This site on a general stress protein from Sphingomonadales poses a mixed chemical problem: a binder must cover aromatic and aliphatic side chains on strands and a helix while accommodating polar and charged groups in the adjoining loops.

Target sequence: MTDRTELKEKFWKALSGSPFVFLQLDSEPDNAVPMTAQLDKDANSTIWFFTTRDHTLAKGGPATATFAGKDHKMFARFSGTLTEETSSDRLDKQWSTIVEAWFPGGKDDPNLLMLRMDLGQAEIWNSDLGFIDNARMLLGFDVRKEAREEHLETTL

Starting minibinder, 93 residues: SQGIYFAIFLIVHHLEENSDDPEFKRIAKEAKRVLRKARDNAADPDLAVKFLEETKRLAERMLALASNDDQYDLLRIVISALRAEIRAAKARQ

The predicted pose of the binder on its target:
């Protein structure tokens, strides 16, 4: 039996080790696309993505990501809200040589778009030591919380 | 979408960085180079198809050299995404 804190820690570790998710706008539920998460160890409720302004995700809004860890022990579905990240400090923190290799104009490339995903609820499955743990948890802010409170917990 | 090309580019880079096979790495480098040509020519459907199909052939050669489940899984995603982008570019011809 794995507590929720341990499961959350395993999720972030799995995501940082293989940061590929399928991401979709909730307004377009049939159009999930692969994206590479940009992470910050000090940001426990936000994920970033570099993309281009012509991307289907560019209009932002409520979004859902699905994740499978590379050893196939961890799977997750998590929600959030995509908006454009406009902080130059955040851009500097996430910028890397591989991102630079794609954008000829560098950080000022007019086609460069950095999205932020402010995380909400997640459902996480983890297969470890012959057991499958499954839990729903809040990774960030639940925007519906002001209207009602809903919490579902499942532990194997 | 050039955002999808970039997503593929990042996955291929990850595969390159995490392989010890020199031929796999060489093909990954070439795939990244050709994919940037697809980006640079994305407005021309004929050239976009040409460079995306070359990228897919290179990804298929990487798949033939794959030696673990992570490589297999990611390359199947890459090839599937490339096939969808080729179909979209052909629709614009």

All structures and outcomes here are computed, not measured. Each variant is built on the baseline, the best design so far, and compared with it. Residues belong to the binder unless assigned to the target.

What is the expected binding outcome of F9R/D73T?

Result: Probably greatly diminished binding. Phe9 in helix 1 lies against target Ile98, Ala101 and Trp102, while Asp73 in helix 4 hydrogen-bonds to target His72. The variant cannot be placed reliably on the target, and neither substitution can be blamed alone.

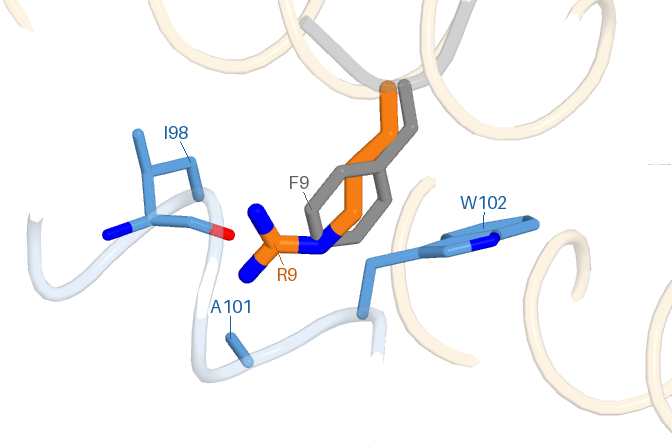
F9R overlaid on the baseline pose by target Ile98, Ala101 and Trp102, with the old side chain gray, the new orange and the target blue. Each close-up shows one of several predicted models, with close polar atoms joined by dashes; the text counts only contacts that most of the models share.

Should F9I go into the affinity-maturation round?

Result: No; it is predicted to undermine binding severely. Isoleucine is still hydrophobic, yet no dependable binding mode emerges. The patch around target Ile98 may need the reach and flat face of a ring.

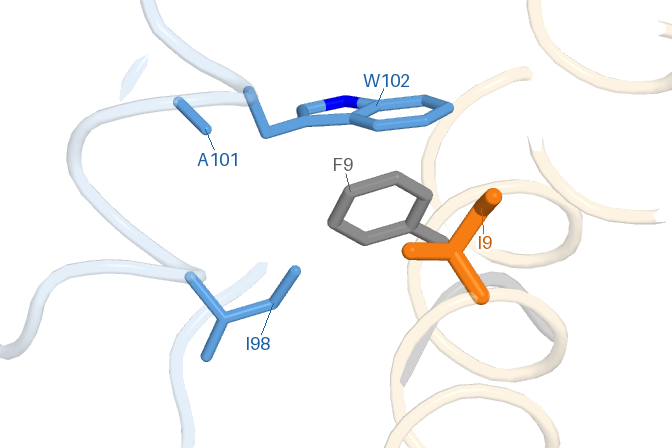
F9I beside target Ile98, Ala101 and Trp102.

Is L35F bad news for binding?

Result: Yes, predicted binding is weaker. Both side chains rest on target Trp102 from helix 2, and contacts appear between Ser1 and target Asp54 and between Asp69 and target His72. These contacts do not explain the decline.

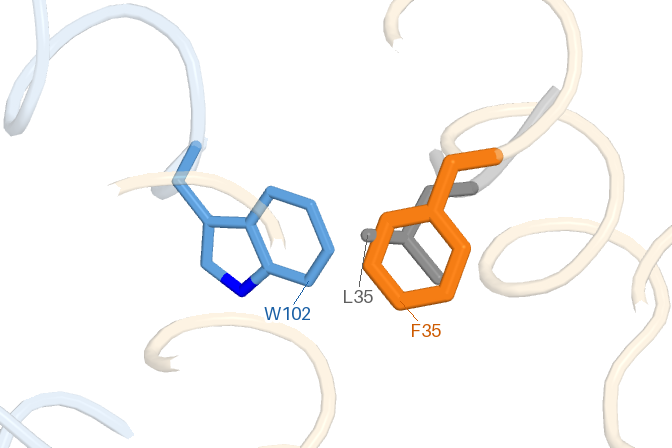
L35F beside target Trp102.

How is Q2M expected to affect binding?

Result: It probably weakens it sharply. Gln2, at the start of helix 1, makes a backbone hydrogen bond to target Asp54; with methionine, the binder's placement becomes uncertain. Methionine has the same backbone groups, so the cause is unclear.

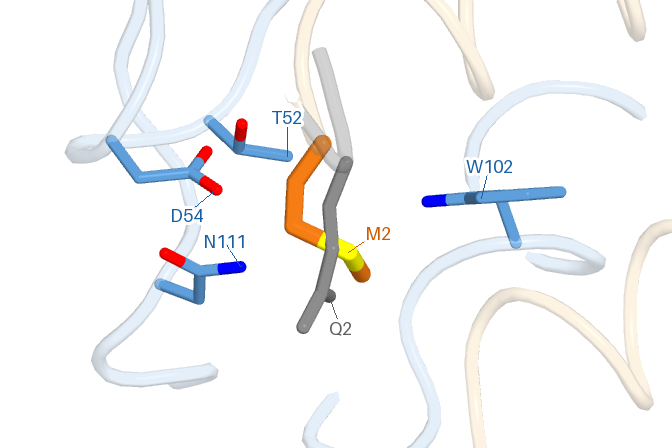
Q2M overlaid on the baseline pose by target Thr52, Asp54 and Trp102.

Should G3A be carried forward?

Result: Optional; predicted binding is about the same. Alanine keeps the backbone hydrogen bond from helix 1 to target Thr52 and adds contact with target His55. A methyl group apparently fits without helping, and the baseline keeps glycine.

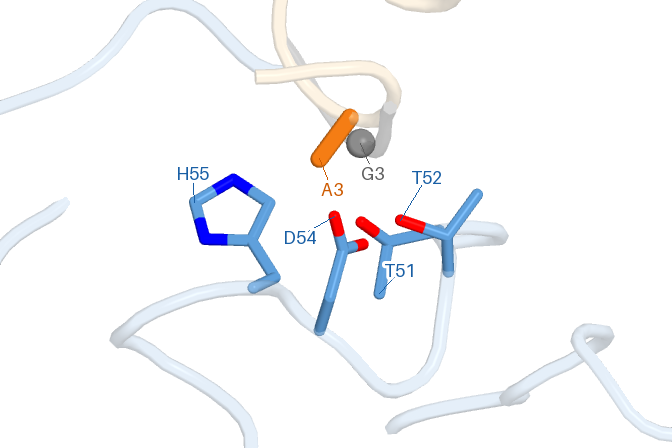
G3A near target Thr52 and His55.

Is Y5R bad news for the binder?

Result: No, predicted binding improves, and this variant becomes the baseline. Arginine, like tyrosine, leans on target Trp102 from helix 1, and Arg39 gains a hydrogen bond to the backbone of target Ala101. That bond, or a cation beside the indole ring, may account for the gain.

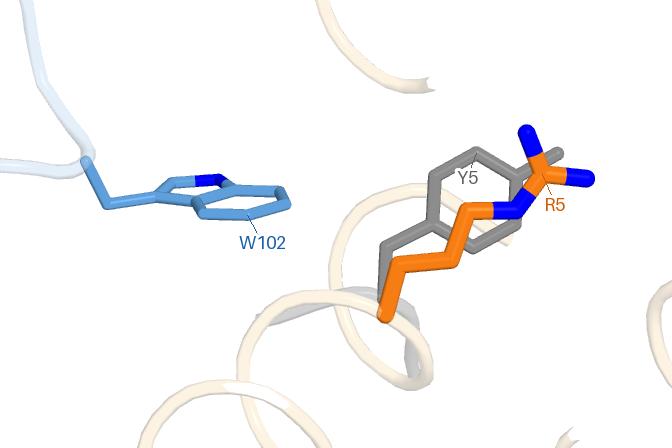
Y5R beside target Trp102.

What binding outcome is expected from G3K/F9S?

Result: Probably much weaker binding. No trustworthy complex emerges. Serine removes the ring that covers target Ile98, Ala101 and Trp102, and lysine may crowd the backbone's approach to target Thr52, but the two effects cannot be separated.

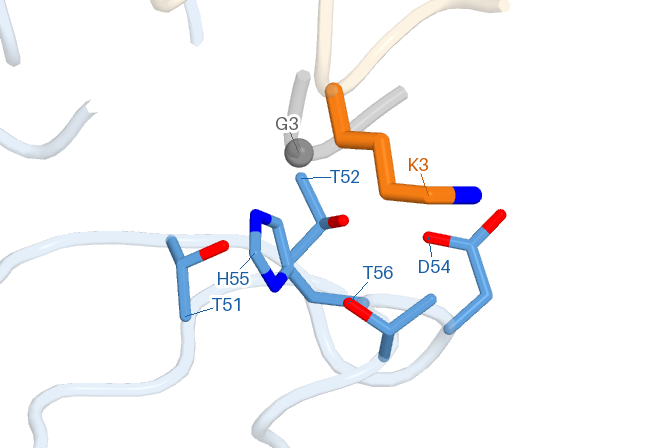
G3K near target Thr52, Asp54 and His55.

Does F6R belong in the next round?

Result: No; modelled binding falls steeply. Phe6 in helix 1 nestles among target Phe50, Val99, Trp102 and Phe103, whereas the arginine variant finds no convincing placement. Burying a charge among these nonpolar groups is probably costly.

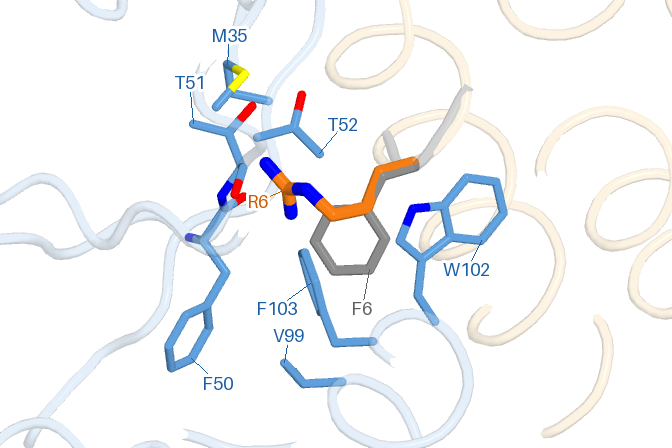
F6R overlaid on the baseline pose by target Phe50, Val99, Trp102 and Phe103.

Would Q2R be bad news for binding?

Result: Yes, the prediction worsens. Arginine preserves glutamine's contact with target Thr52 and its backbone hydrogen bond to target Asp54, and also presses against that aspartate. The opposite charges look compatible, which leaves the loss unexplained.

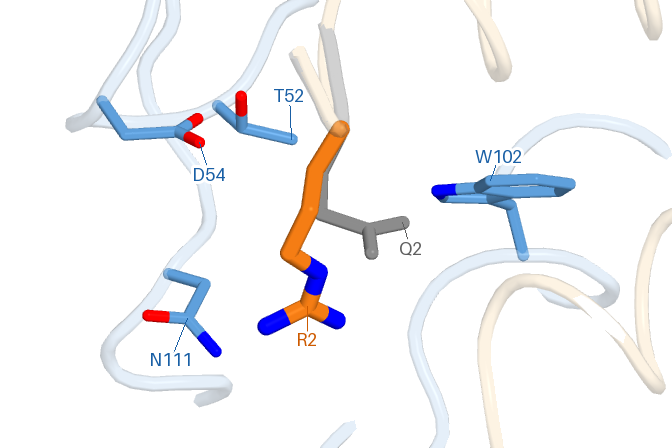
Q2R near target Thr52 and Asp54.

What is Q2T/G3N expected to do to binding?

Result: Probably diminish it greatly. Both original backbone hydrogen bonds go. Thr2 only grazes the target, Asn3 hydrogen-bonds to target Thr51 and His55 instead of Thr52, and Ile77 loses contact with target Phe22. This suggests that the pair shifts how the binder sits.

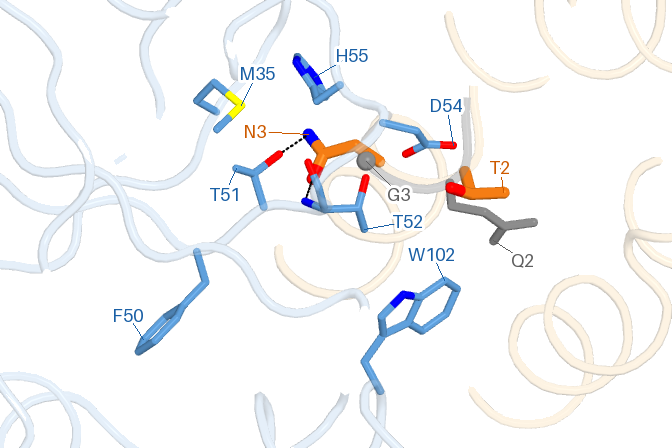
Q2T/G3N near target Thr51, Thr52, Asp54 and His55.

Should D70E go into the affinity-maturation round?

Result: Yes; it is predicted to boost binding greatly and joins the baseline. Glutamate in helix 4 keeps aspartate's contact with target Lys70 and adds a hydrogen bond to target Ser18. The extra methylene probably lets the same negative charge reach a further partner.

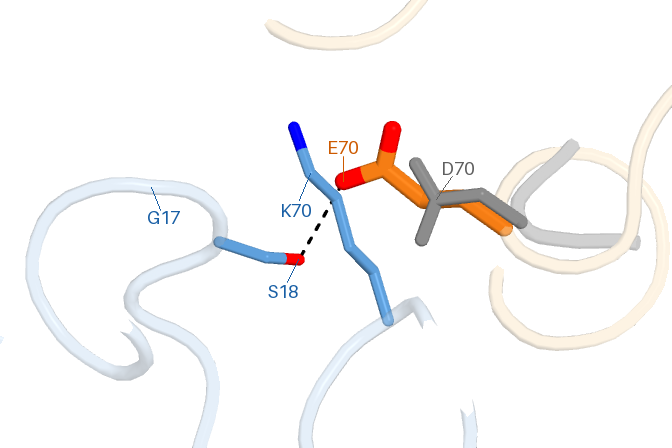
D70E near target Ser18 and Lys70.

Is L35R bad news for binding?

Result: Yes, computed binding is far weaker. Arginine still meets target Trp102, but Phe6 loses contact with target Thr51. Since phenylalanine also does worse here, leucine's compact nonpolar shape may fit this spot better than larger side chains.

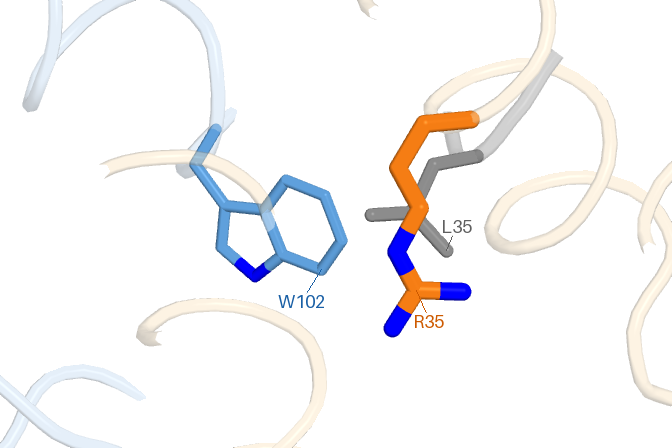
L35R beside target Trp102.

What is the expected binding outcome of I4M/A7S?

Result: Probably improved binding, and both helix 1 substitutions enter the baseline. Ile4 contacts target Val33 and His55, whereas Met4 lies on target Val33 and Pro34. Ala7 only brushes that proline, while Ser7 hydrogen-bonds to its backbone. The flexible methionine, the added hydroxyl or both could be responsible.

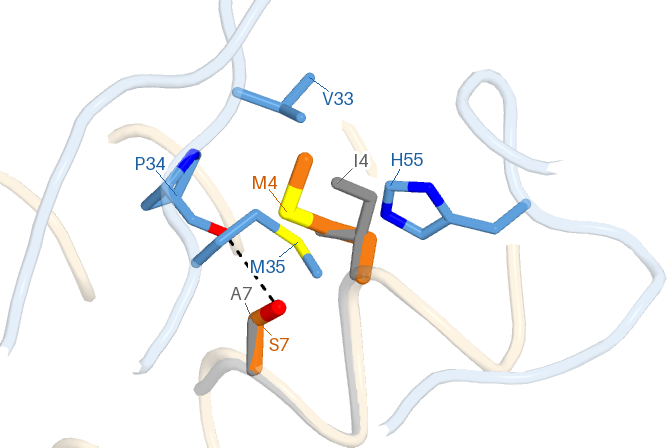
I4M/A7S near target Val33, Pro34 and His55.

Should Q2L be carried forward?

Result: Optional; modelled binding hardly changes, and Gln2 stays. Leucine retains the contact with target Thr52 and the backbone hydrogen bond to target Asp54. The side-chain amide seems dispensable here, although that does not explain why methionine and arginine fare poorly on earlier baselines.

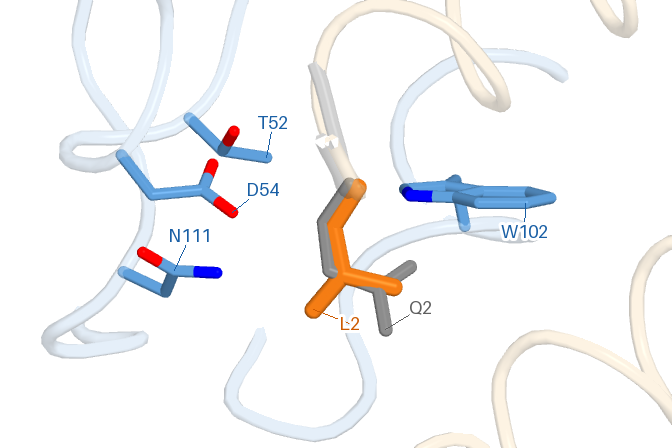
Q2L near target Thr52 and Asp54.

Is S1N bad news for the binder?

Result: No, it is predicted to be neither good nor bad, so Ser1 remains. In this terminal loop, serine skims target Asp54 and His55, and asparagine adds only a glancing contact with target Thr56. Neither seems engaged enough to matter.

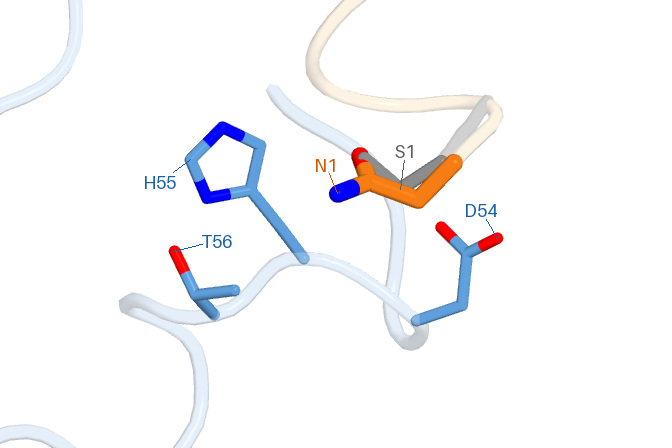
S1N near target Asp54, His55 and Thr56.

How is the reversal R5Y expected to affect binding?

Result: Probably very little, and Arg5 stays. Tyrosine still rests on target Trp102, though target Ala101 loses its contact with Phe9 and its hydrogen bond with Arg39. Arginine's earlier advantage may therefore depend on the rest of the design, and that bond is not always decisive.

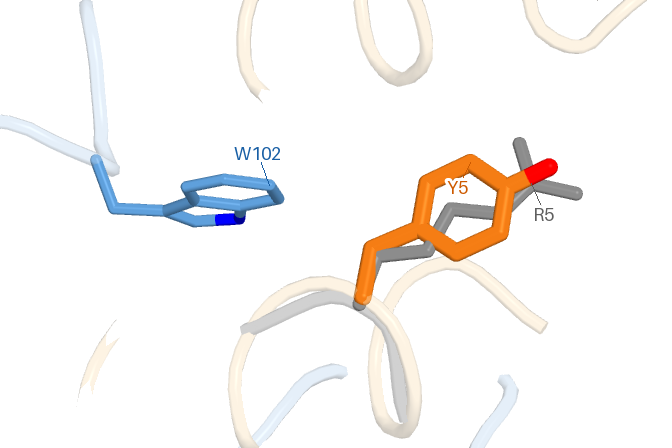
R5Y beside target Trp102.

Should L10Y go into the affinity-maturation round?

Result: Optional; predicted binding is similar, so Leu10 is kept. Both residues contact target Thr36 and Ile98 from helix 1, and tyrosine also reaches and hydrogen-bonds to target Gln38. The new bond may merely repay the cost of taking polar groups out of water.

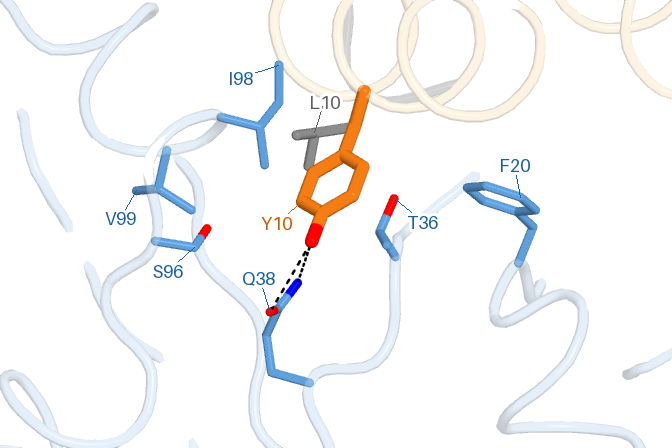
L10Y near target Thr36, Gln38 and Ile98.

The best design overall carries I4M/Y5R/A7S/D70E and is predicted to bind far better than the start, with a confidently modelled interface.

Final sequence: SQGMRFSIFLIVHHLEENSDDPEFKRIAKEAKRVLRKARDNAADPDLAVKFLEETKRLAERMLALASNDEQYDLLRIVISALRAEIRAAKARQ

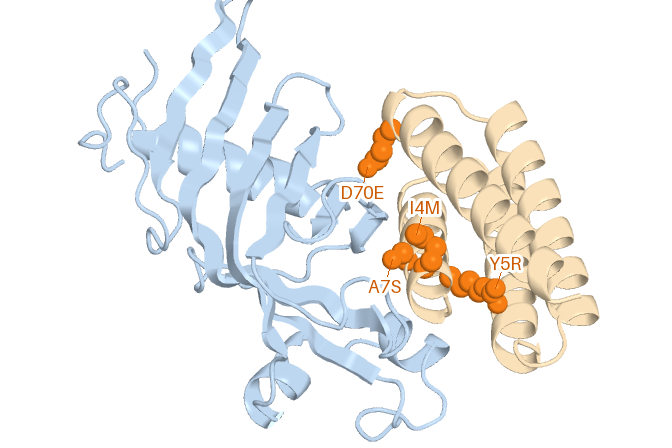
The final complex, with the target pale blue, the binder pale orange and the side chains of I4M/Y5R/A7S/D70E as orange spheres.

For this target, the predictions favor an aromatic core on helix 1: Phe6 among target Phe50, Val99, Trp102 and Phe103, and Phe9 across target Ile98, Ala101 and Trp102. Around that tryptophan, they prefer leucine at position 35 and accept arginine or tyrosine at position 5. Ile11, Leu74 and Ile77 cover target Phe20 and Phe22, although no variant tests them.

Beyond the core, they favor glutamate at position 70, reaching target Ser18 and Lys70, and Met4 together with Ser7 along the strand bearing target Pro34. Position 3 suits glycine or alanine, position 2 glutamine or leucine, and position 10 leucine or tyrosine.

They argue against arginine at position 6, losing the ring at position 9, larger side chains at position 35, and methionine or arginine at position 2. Bigger residues at position 3 are suspect too, though they appear only in paired substitutions. An added contact or hydrogen bond does not by itself guarantee better predicted binding.